The binder covers a mixed surface of a lipid/polyisoprenoid-binding YceI-like domain-containing protein from Dyadobacter: a helical stretch bearing leucines and histidines, together with nearby strands and loops that offer aromatic, polar and acidic side chains.

Target sequence: MKTIASIFRIKQCYTLAIAAGLLFSCTDHQVTRSEFALDSSSTAEWKGYLKTGFFNEGAIAVQSESFTVEGNQVKSGSFVIPVSSIVNFNQPTEELRHALVHHLQSPDFFNMVLHPEVKFDLTSVESFTGSGEGIIAGANYKVHGNLTILGNAHPFSFPAKIEVNGDVFKLEAFAPFDRTIWGMNYATEPGLPDEGSIKPVVDVHLKISGHRK

Starting design, a 93-residue minibinder: MKEEEKKKLQIEMLEKAKEYFEKNPEYLENLDLIEVGDTFYFEDKNGNKYVFKITNTDIYGDELSFEAFVYEIKDDEETFLFPLFMELKKEEK

Modelled complex:
Amino acid sequence: MKTIASIFRIKQCYTLAIAAGLLFSCTDHQVTRSEFALDSSSTAEWKGYLKTGFFNEGAIAVQSESFTVEGNQVKSGSFVIPVSSIVNFNQPTEELRHALVHHLQSPDFFNMVLHPEVKFDLTSVESFTGSGEGIIAGANYKVHGNLTILGNAHPFSFPAKIEVNGDVFKLEAFAPFDRTIWGMNYATEPGLPDEGSIKPVVDVHLKISGHRK
Amino acid sequence: MKEEEKKKLQIEMLEKAKEYFEKNPEYLENLDLIEVGDTFYFEDKNGNKYVFKITNTDIYGDELSFEAFVYEIKDDEETFLFPLFMELKKEEK
């Protein structure tokens, strides 16, 4: 069995070579990297509008069995958004809600038979200090990734409030998207009457929680 | 229109549509009779008049899903209320 005592003496630091003036403790420790999973309650709440102001709203599940957190930052992750999980909130009966959801899963929108999952693949997270309309209160990071809808991947980014407290991860964000960028063009033709026109931008409110594995 | 009033009207319009198809069972016997561009007229017991204009249909097996634009008719003018999404199941007689 080899001793490691001599290794520690070498590490005893005159890390004064960090002479650029950001020297702190020579006893700095590794930033802990750990895996988290999203809780099943994690959702994206969506809201879509006709040009008349009539709207529909609901939710869709956001899932990840493993994503990596280092300190307070998400470092990597892939997130799955099953089209089968879409629900509507504001139609007044189960029958009306079911009919709307079926249409949203059709080739006019998500085309679930061919594209059962929306995906978000994280690319980076950076510090953020903005505020104002359309930015979640307490936003502290900007999340970047690739959002895949209808099999079409495009860059997608949003300011988010991210908190990591012990074993608990939370993220809240407003993340509106223009569905036509992904080729979801139903009821967007120029010249349609207002009651037959669905706005390209879908409002999204991310309500995400998870736990350390 | 207030959200509560809209919900009550959506429920009423769904019920009116069901009553129409119950009284006109040929549409339930052959779902192909309902096509985009079709219009359906009815009135309630208070004399209020409505029109449903079919804007989208999809037949899968023995079910039809459709979207109709619902209008109220007052003084010969149509006022758009909302889209109505319905599903009908084929019935054999």

All structures and binding effects here are computed, not measured, and may be mistaken. Each variant makes its replacements in the incumbent, the best binder design so far.

## Variant 1: position 11

Isoleucine 11 to methionine alters the first helix of the starting binder, which has no reliable pose from which to read contacts. Predicted binding is reduced, and isoleucine stays. The variant cannot be placed reliably either, so no contact explains the decline.

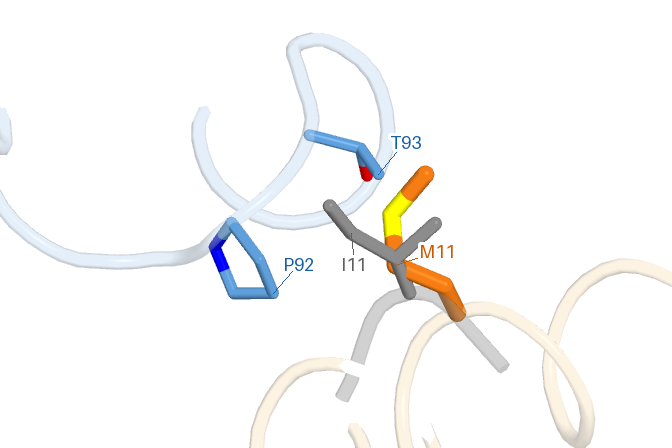
Isoleucine 11 to methionine, with the old side chain gray, the new one orange, and target Pro92 and Thr93 blue. The close-ups each come from a single predicted structure, whose polar contacts are dashed; the description keeps to bonds found in a majority of the models.

## Variant 2: positions 6 and 10

Lysine 6 to phenylalanine and glutamine 10 to histidine change the same helix, where neither old residue has known partners. The pair ranks lower and is dropped. The binder's placement remains uncertain, leaving the cause open.

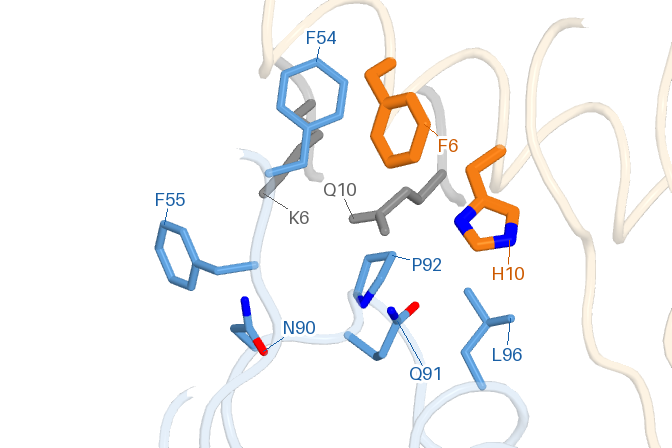
Lysine 6 to phenylalanine and glutamine 10 to histidine, with target residues including Phe54, Gln91 and Pro92.

## Variant 3: positions 7 and 60

Lysine 7 to glutamine in the first helix accompanies tyrosine 60 to glutamate in the second strand, again without dependable prior contacts. Predicted binding is improved, making this the incumbent.

A pose now emerges. Binder Gln7 hydrogen-bonds to the backbone of target Asn90 and rests against target Pro92, while binder Glu60 grazes target His102. A neutral amide may help locate the helix on this loop, though the replacements' contributions cannot be separated.

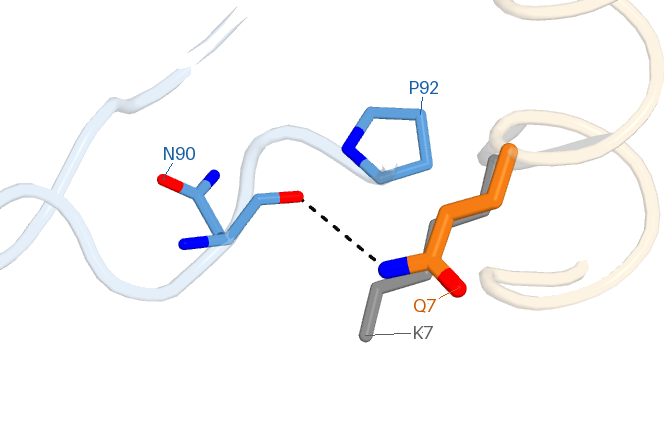
Lysine 7 to glutamine, with target Asn90 and Pro92.

## Variant 4: positions 10 and 14

The binder's helix receives glutamine 10 to methionine and leucine 14 to histidine. The glutamine hydrogen-bonds to target Gln91 and lies against Pro92; the leucine meets target Glu95 and Leu96. Computed binding goes up, and both replacements are kept.

Methionine retains the proline contact without the hydrogen bond, and histidine keeps leucine's partners. Elsewhere, binder Phe80 reaches target Thr52 and binder Glu87 meets target His102, although binder Glu15 approaches the like-charged target Glu95. Nonpolar methionine may suit the proline ring, or histidine its partly charged surroundings.

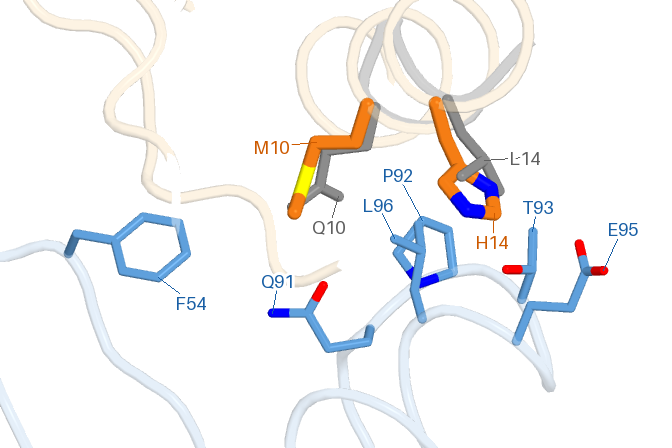
Glutamine 10 to methionine and leucine 14 to histidine, with target residues including Gln91, Pro92, Glu95 and Leu96.

## Variant 5: positions 11 and 69

Isoleucine 11 to leucine changes a helix residue resting on target Pro92 and Thr93, and phenylalanine 69 to asparagine changes a third-strand residue against target Glu195 and Gly196. The variant ranks far lower and is discarded.

No dependable pose survives. Altered branching at one site and lost nonpolar bulk at the other could each disrupt packing.

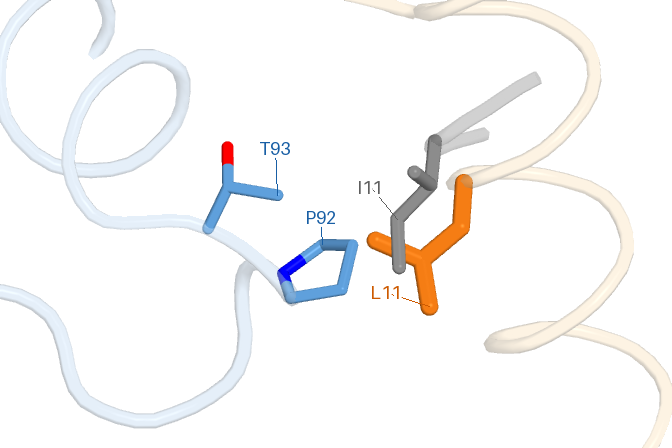
Isoleucine 11 to leucine, with target Pro92 and Thr93.

## Variant 6: positions 14 and 86

Histidine 14 to leucine restores the original residue beside target Glu95 and Leu96, while methionine 86 to valine shortens a fourth-strand residue that skims target Ala99. The combination is computed to be unfavorable, so the incumbent stands.

Both positions keep their partners. Binder Glu87 shifts its packing from target His102 to His98, and binder Glu15 leaves target Glu95, which should relieve repulsion. These contacts do not readily explain the loss; a preference for histidine at 14 is plausible but never tested alone.

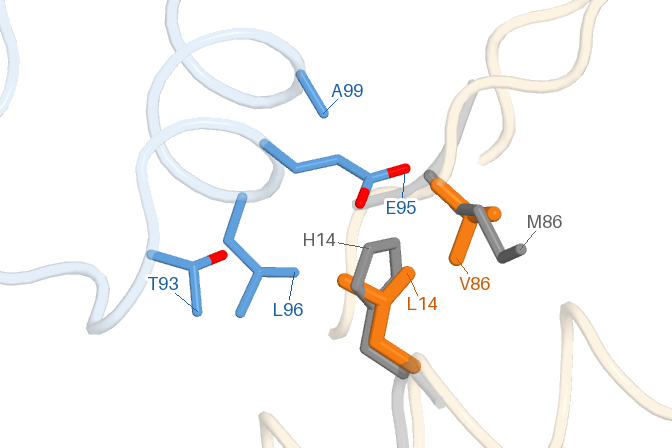
Histidine 14 to leucine and methionine 86 to valine, with target Thr93, Glu95, Leu96 and Ala99.

## Variant 7: position 69

Phenylalanine 69 to leucine removes the aromatic ring lying against target Glu195 and Gly196. Predicted binding is greatly improved, and leucine is carried forward.

Binder Leu69 contacts only target Glu195, and binder Glu87 loses its packing against target His102, so added contact does not explain the gain. A smaller side chain that is still hydrophobic may fit more comfortably against this loop.

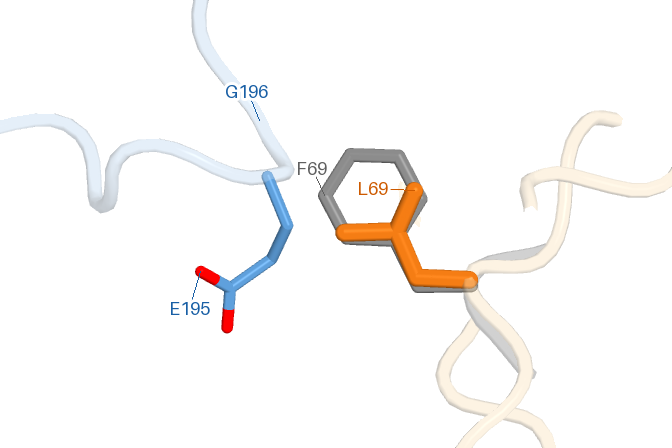
Phenylalanine 69 to leucine, with target Glu195 and Gly196.

## Variant 8: positions 84 and 86

In the fourth strand, leucine 84 to lysine joins methionine 86 to phenylalanine. The leucine sits against target Leu96, and the methionine brushes target Ala99. Computed binding goes down sharply; neither replacement is kept.

Lysine still meets target Leu96, but phenylalanine finds no lasting partner. Hydrogen bonds disappear from binder Gln7 to target Asn90 and from binder Glu60 and Ser65 to target His102. New contacts, including a hydrogen bond from binder His14 to target Glu95, do not compensate. A charge against a nonpolar surface is one likely cost, and the bulky ring may be another.

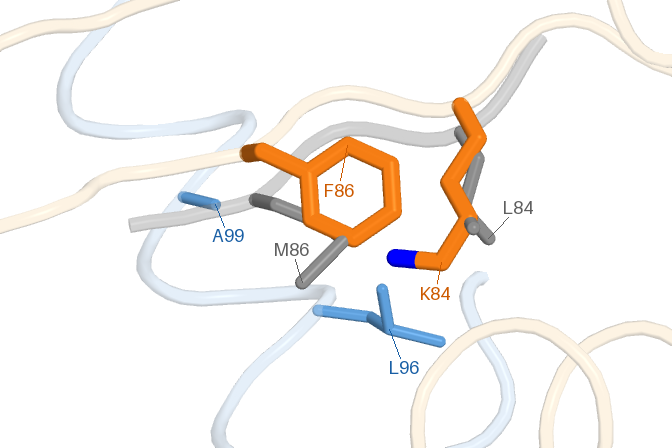
Leucine 84 to lysine and methionine 86 to phenylalanine, with target Leu96 and Ala99.

## Variant 9: positions 10 and 87

Methionine 10 to alanine trims a side chain resting on target Pro92. Glutamate 87 to phenylalanine replaces a fourth-strand residue that hydrogen-bonds to target His98 and His102 and lies against Ala99. Together they are expected to reduce affinity greatly, and both are dropped.

Alanine only grazes target Pro92 and Leu96. Phenylalanine touches glutamate's partners without the hydrogen bonds. Packing is also lost between binder Lys6 and target Phe54, and between binder Pro83 and target Leu50. Either looser packing or the missing polar bonds could be responsible.

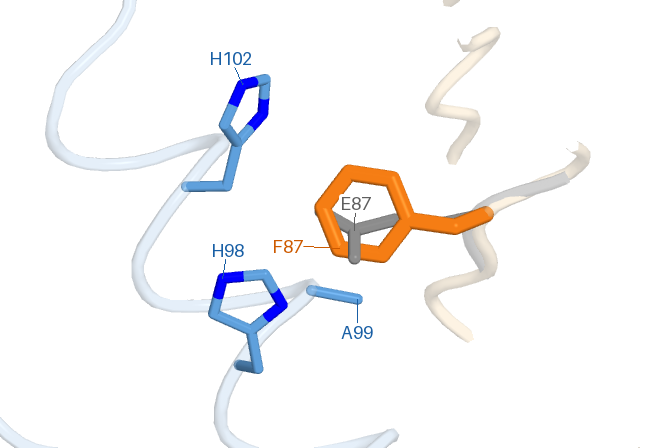
Glutamate 87 to phenylalanine, with target His98, Ala99 and His102.

## Variant 10: positions 18 and 87

Lysine 18 to alanine changes the helix residue salt-bridged to target Glu95, and glutamate 87 to arginine reverses the charge facing target His98 and His102. Predicted binding is much reduced, leaving the incumbent in place.

Alanine makes no steady contact, while arginine lies against target Ala99 and His102 without hydrogen-bonding. Both variants at 87 suggest that the histidines prefer a hydrogen-bond acceptor, but the lost salt bridge could also account for this result.

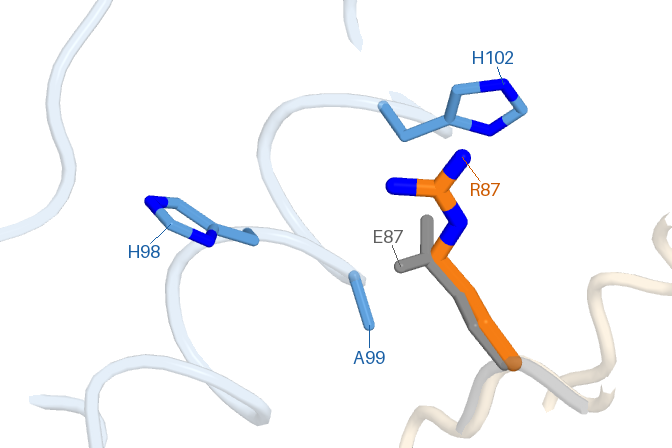
Glutamate 87 to arginine, with target His98, Ala99 and His102.

## Variant 11: position 67

Glutamate 67 to isoleucine replaces a third-strand residue that hydrogen-bonds to target Tyr186. This is expected to enhance affinity and enters the incumbent.

Isoleucine only lightly touches target His103 and Tyr186. Binder Phe85 gains contact with target Gln91, as binder Lys6 loosens from target Phe54. Removing a carboxylate may save a desolvation cost that its hydrogen bond does not repay, and isoleucine generally suits strands.

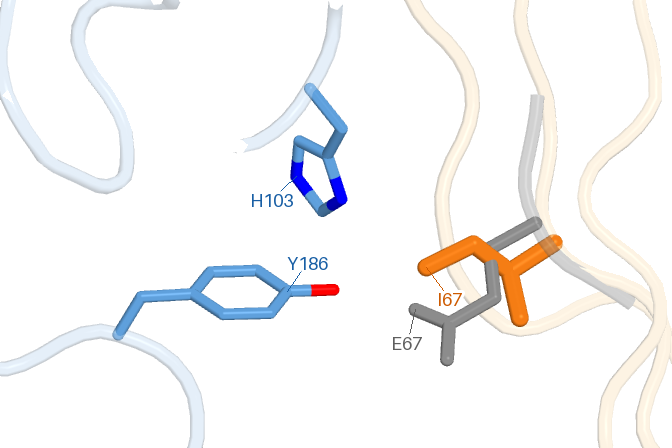
Glutamate 67 to isoleucine, with target His103 and Tyr186.

## Variant 12: position 83

Proline 83 to alanine alters a fourth-strand residue nestled against target Leu50 and Phe54. It is computed to be strongly unfavorable, and proline stays.

Alanine keeps target Phe54 but loses Leu50, and a new hydrogen bond from binder Asn56 to target His103 does not make up the difference. Proline probably supplies both nonpolar contact and a useful backbone constraint.

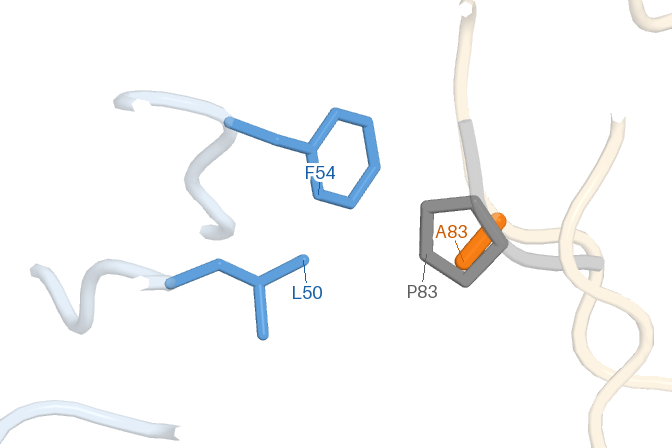
Proline 83 to alanine, with target Leu50 and Phe54.

## Variant 13: positions 44 and 56

Aspartate 44 to threonine changes a first-strand residue with no steady target partner. Asparagine 56 to histidine changes a second-strand residue that hydrogen-bonds to target Asp108 and Tyr186 and leans on that tyrosine. Predicted binding is essentially unchanged, so neither is adopted.

Threonine also lacks a partner. Histidine preserves asparagine's contacts and adds a hydrogen bond and packing with target His103. Binder Glu15 again nears target Glu95, possibly offsetting any benefit.

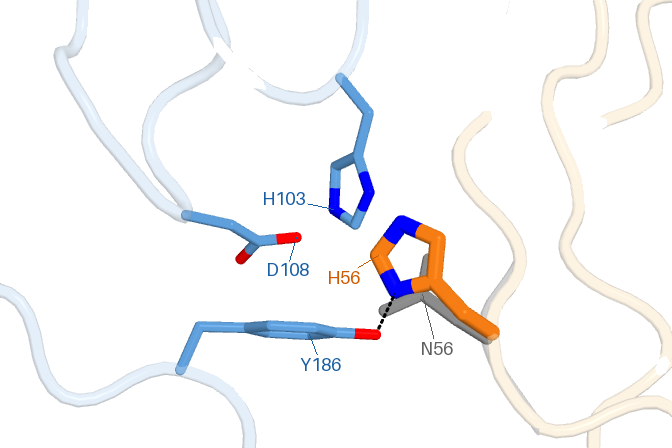
Asparagine 56 to histidine, with target His103, Asp108 and Tyr186.

## Variant 14: positions 56 and 69

Asparagine 56 to glutamate replaces the partner of target Asp108 and Tyr186, and leucine 69 to lysine replaces the residue against target Glu195. Computed binding goes down steeply, and the incumbent remains.

Glutamate holds on to target Tyr186 but trades the hydrogen bond with Asp108 for a close approach of like charges. Lysine touches target Glu195 without forming a salt bridge, and binder Phe85 loses target Gln91. Repulsion is a likely contributor, though losing leucine's fit may matter too.

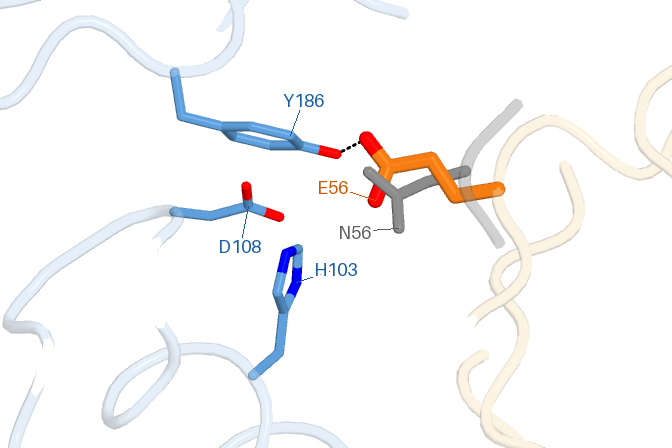
Asparagine 56 to glutamate, with target His103, Asp108 and Tyr186.

## Variant 15: positions 6 and 56

Lysine 6 to glutamine, at a helix site that brushes target Phe54, is paired with asparagine 56 to histidine, at the site bonded to target Asp108 and Tyr186. The variant ranks about level with the incumbent, which is retained.

Glutamine makes the same faint contact. Histidine hydrogen-bonds to target His103 and Asp108 and lies against His103, giving up Tyr186, while binder Glu15 approaches target Glu95. Histidine thus appears tolerated at 56, with no evident advantage.

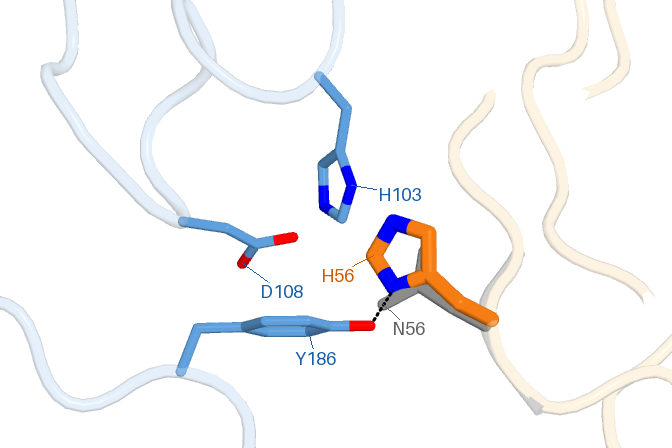
Asparagine 56 to histidine, shown alongside target His103, Asp108 and Tyr186.

## The resulting design

Variant 11 is the overall best and ranks far higher than the start, with a confidently predicted interface. It carries lysine 7 to glutamine, glutamine 10 to methionine, leucine 14 to histidine, tyrosine 60 to glutamate, glutamate 67 to isoleucine and phenylalanine 69 to leucine.

Final sequence: MKEEEKQKLMIEMHEKAKEYFEKNPEYLENLDLIEVGDTFYFEDKNGNKYVFKITNTDIEGDELSFIALVYEIKDDEETFLFPLFMELKKEEK

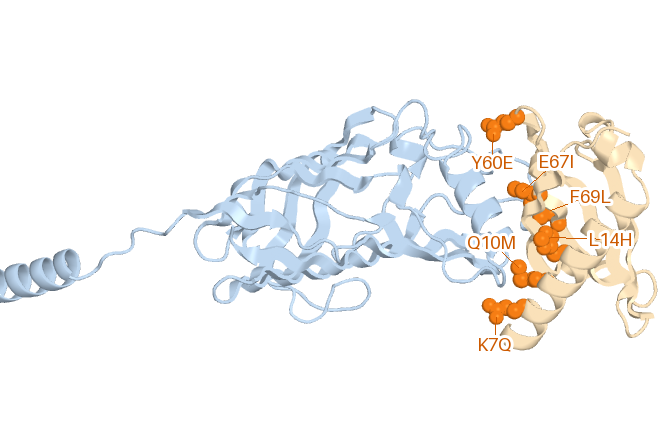
The final complex, with the target pale blue, the binder pale orange, and side chains that differ from the start as orange spheres.

## What the predictions favor

Single replacements give the clearest guidance. The predictions favor binder Leu69 over phenylalanine beside target Glu195, binder Pro83 over alanine on target Leu50 and Phe54, and binder Ile67 over glutamate near target Tyr186.

Paired replacements suggest the rest less firmly. On the binder's helix, the favored arrangement has an amide at 7 for the backbone of target Asn90, nonpolar residues at 10 and 11 around target Pro92, and histidine at 14 and lysine at 18 beside target Glu95. On the binder's strands, it has glutamates at 60 and 87 for the target's histidines, leucine at 84 against target Leu96, and asparagine or histidine at 56 for target Asp108. The binder's aromatic Tyr71, Phe80, Phe82 and Phe85 also line the modelled interface but remain untested.

The predictions argue against an acid beside target Asp108, a charge at binder position 69 or 84, and trimming the side chains that cover target Pro92 or Leu50. Extra contacts alone do not ensure better predicted binding; side-chain shape and matching polarity appear to be better guides.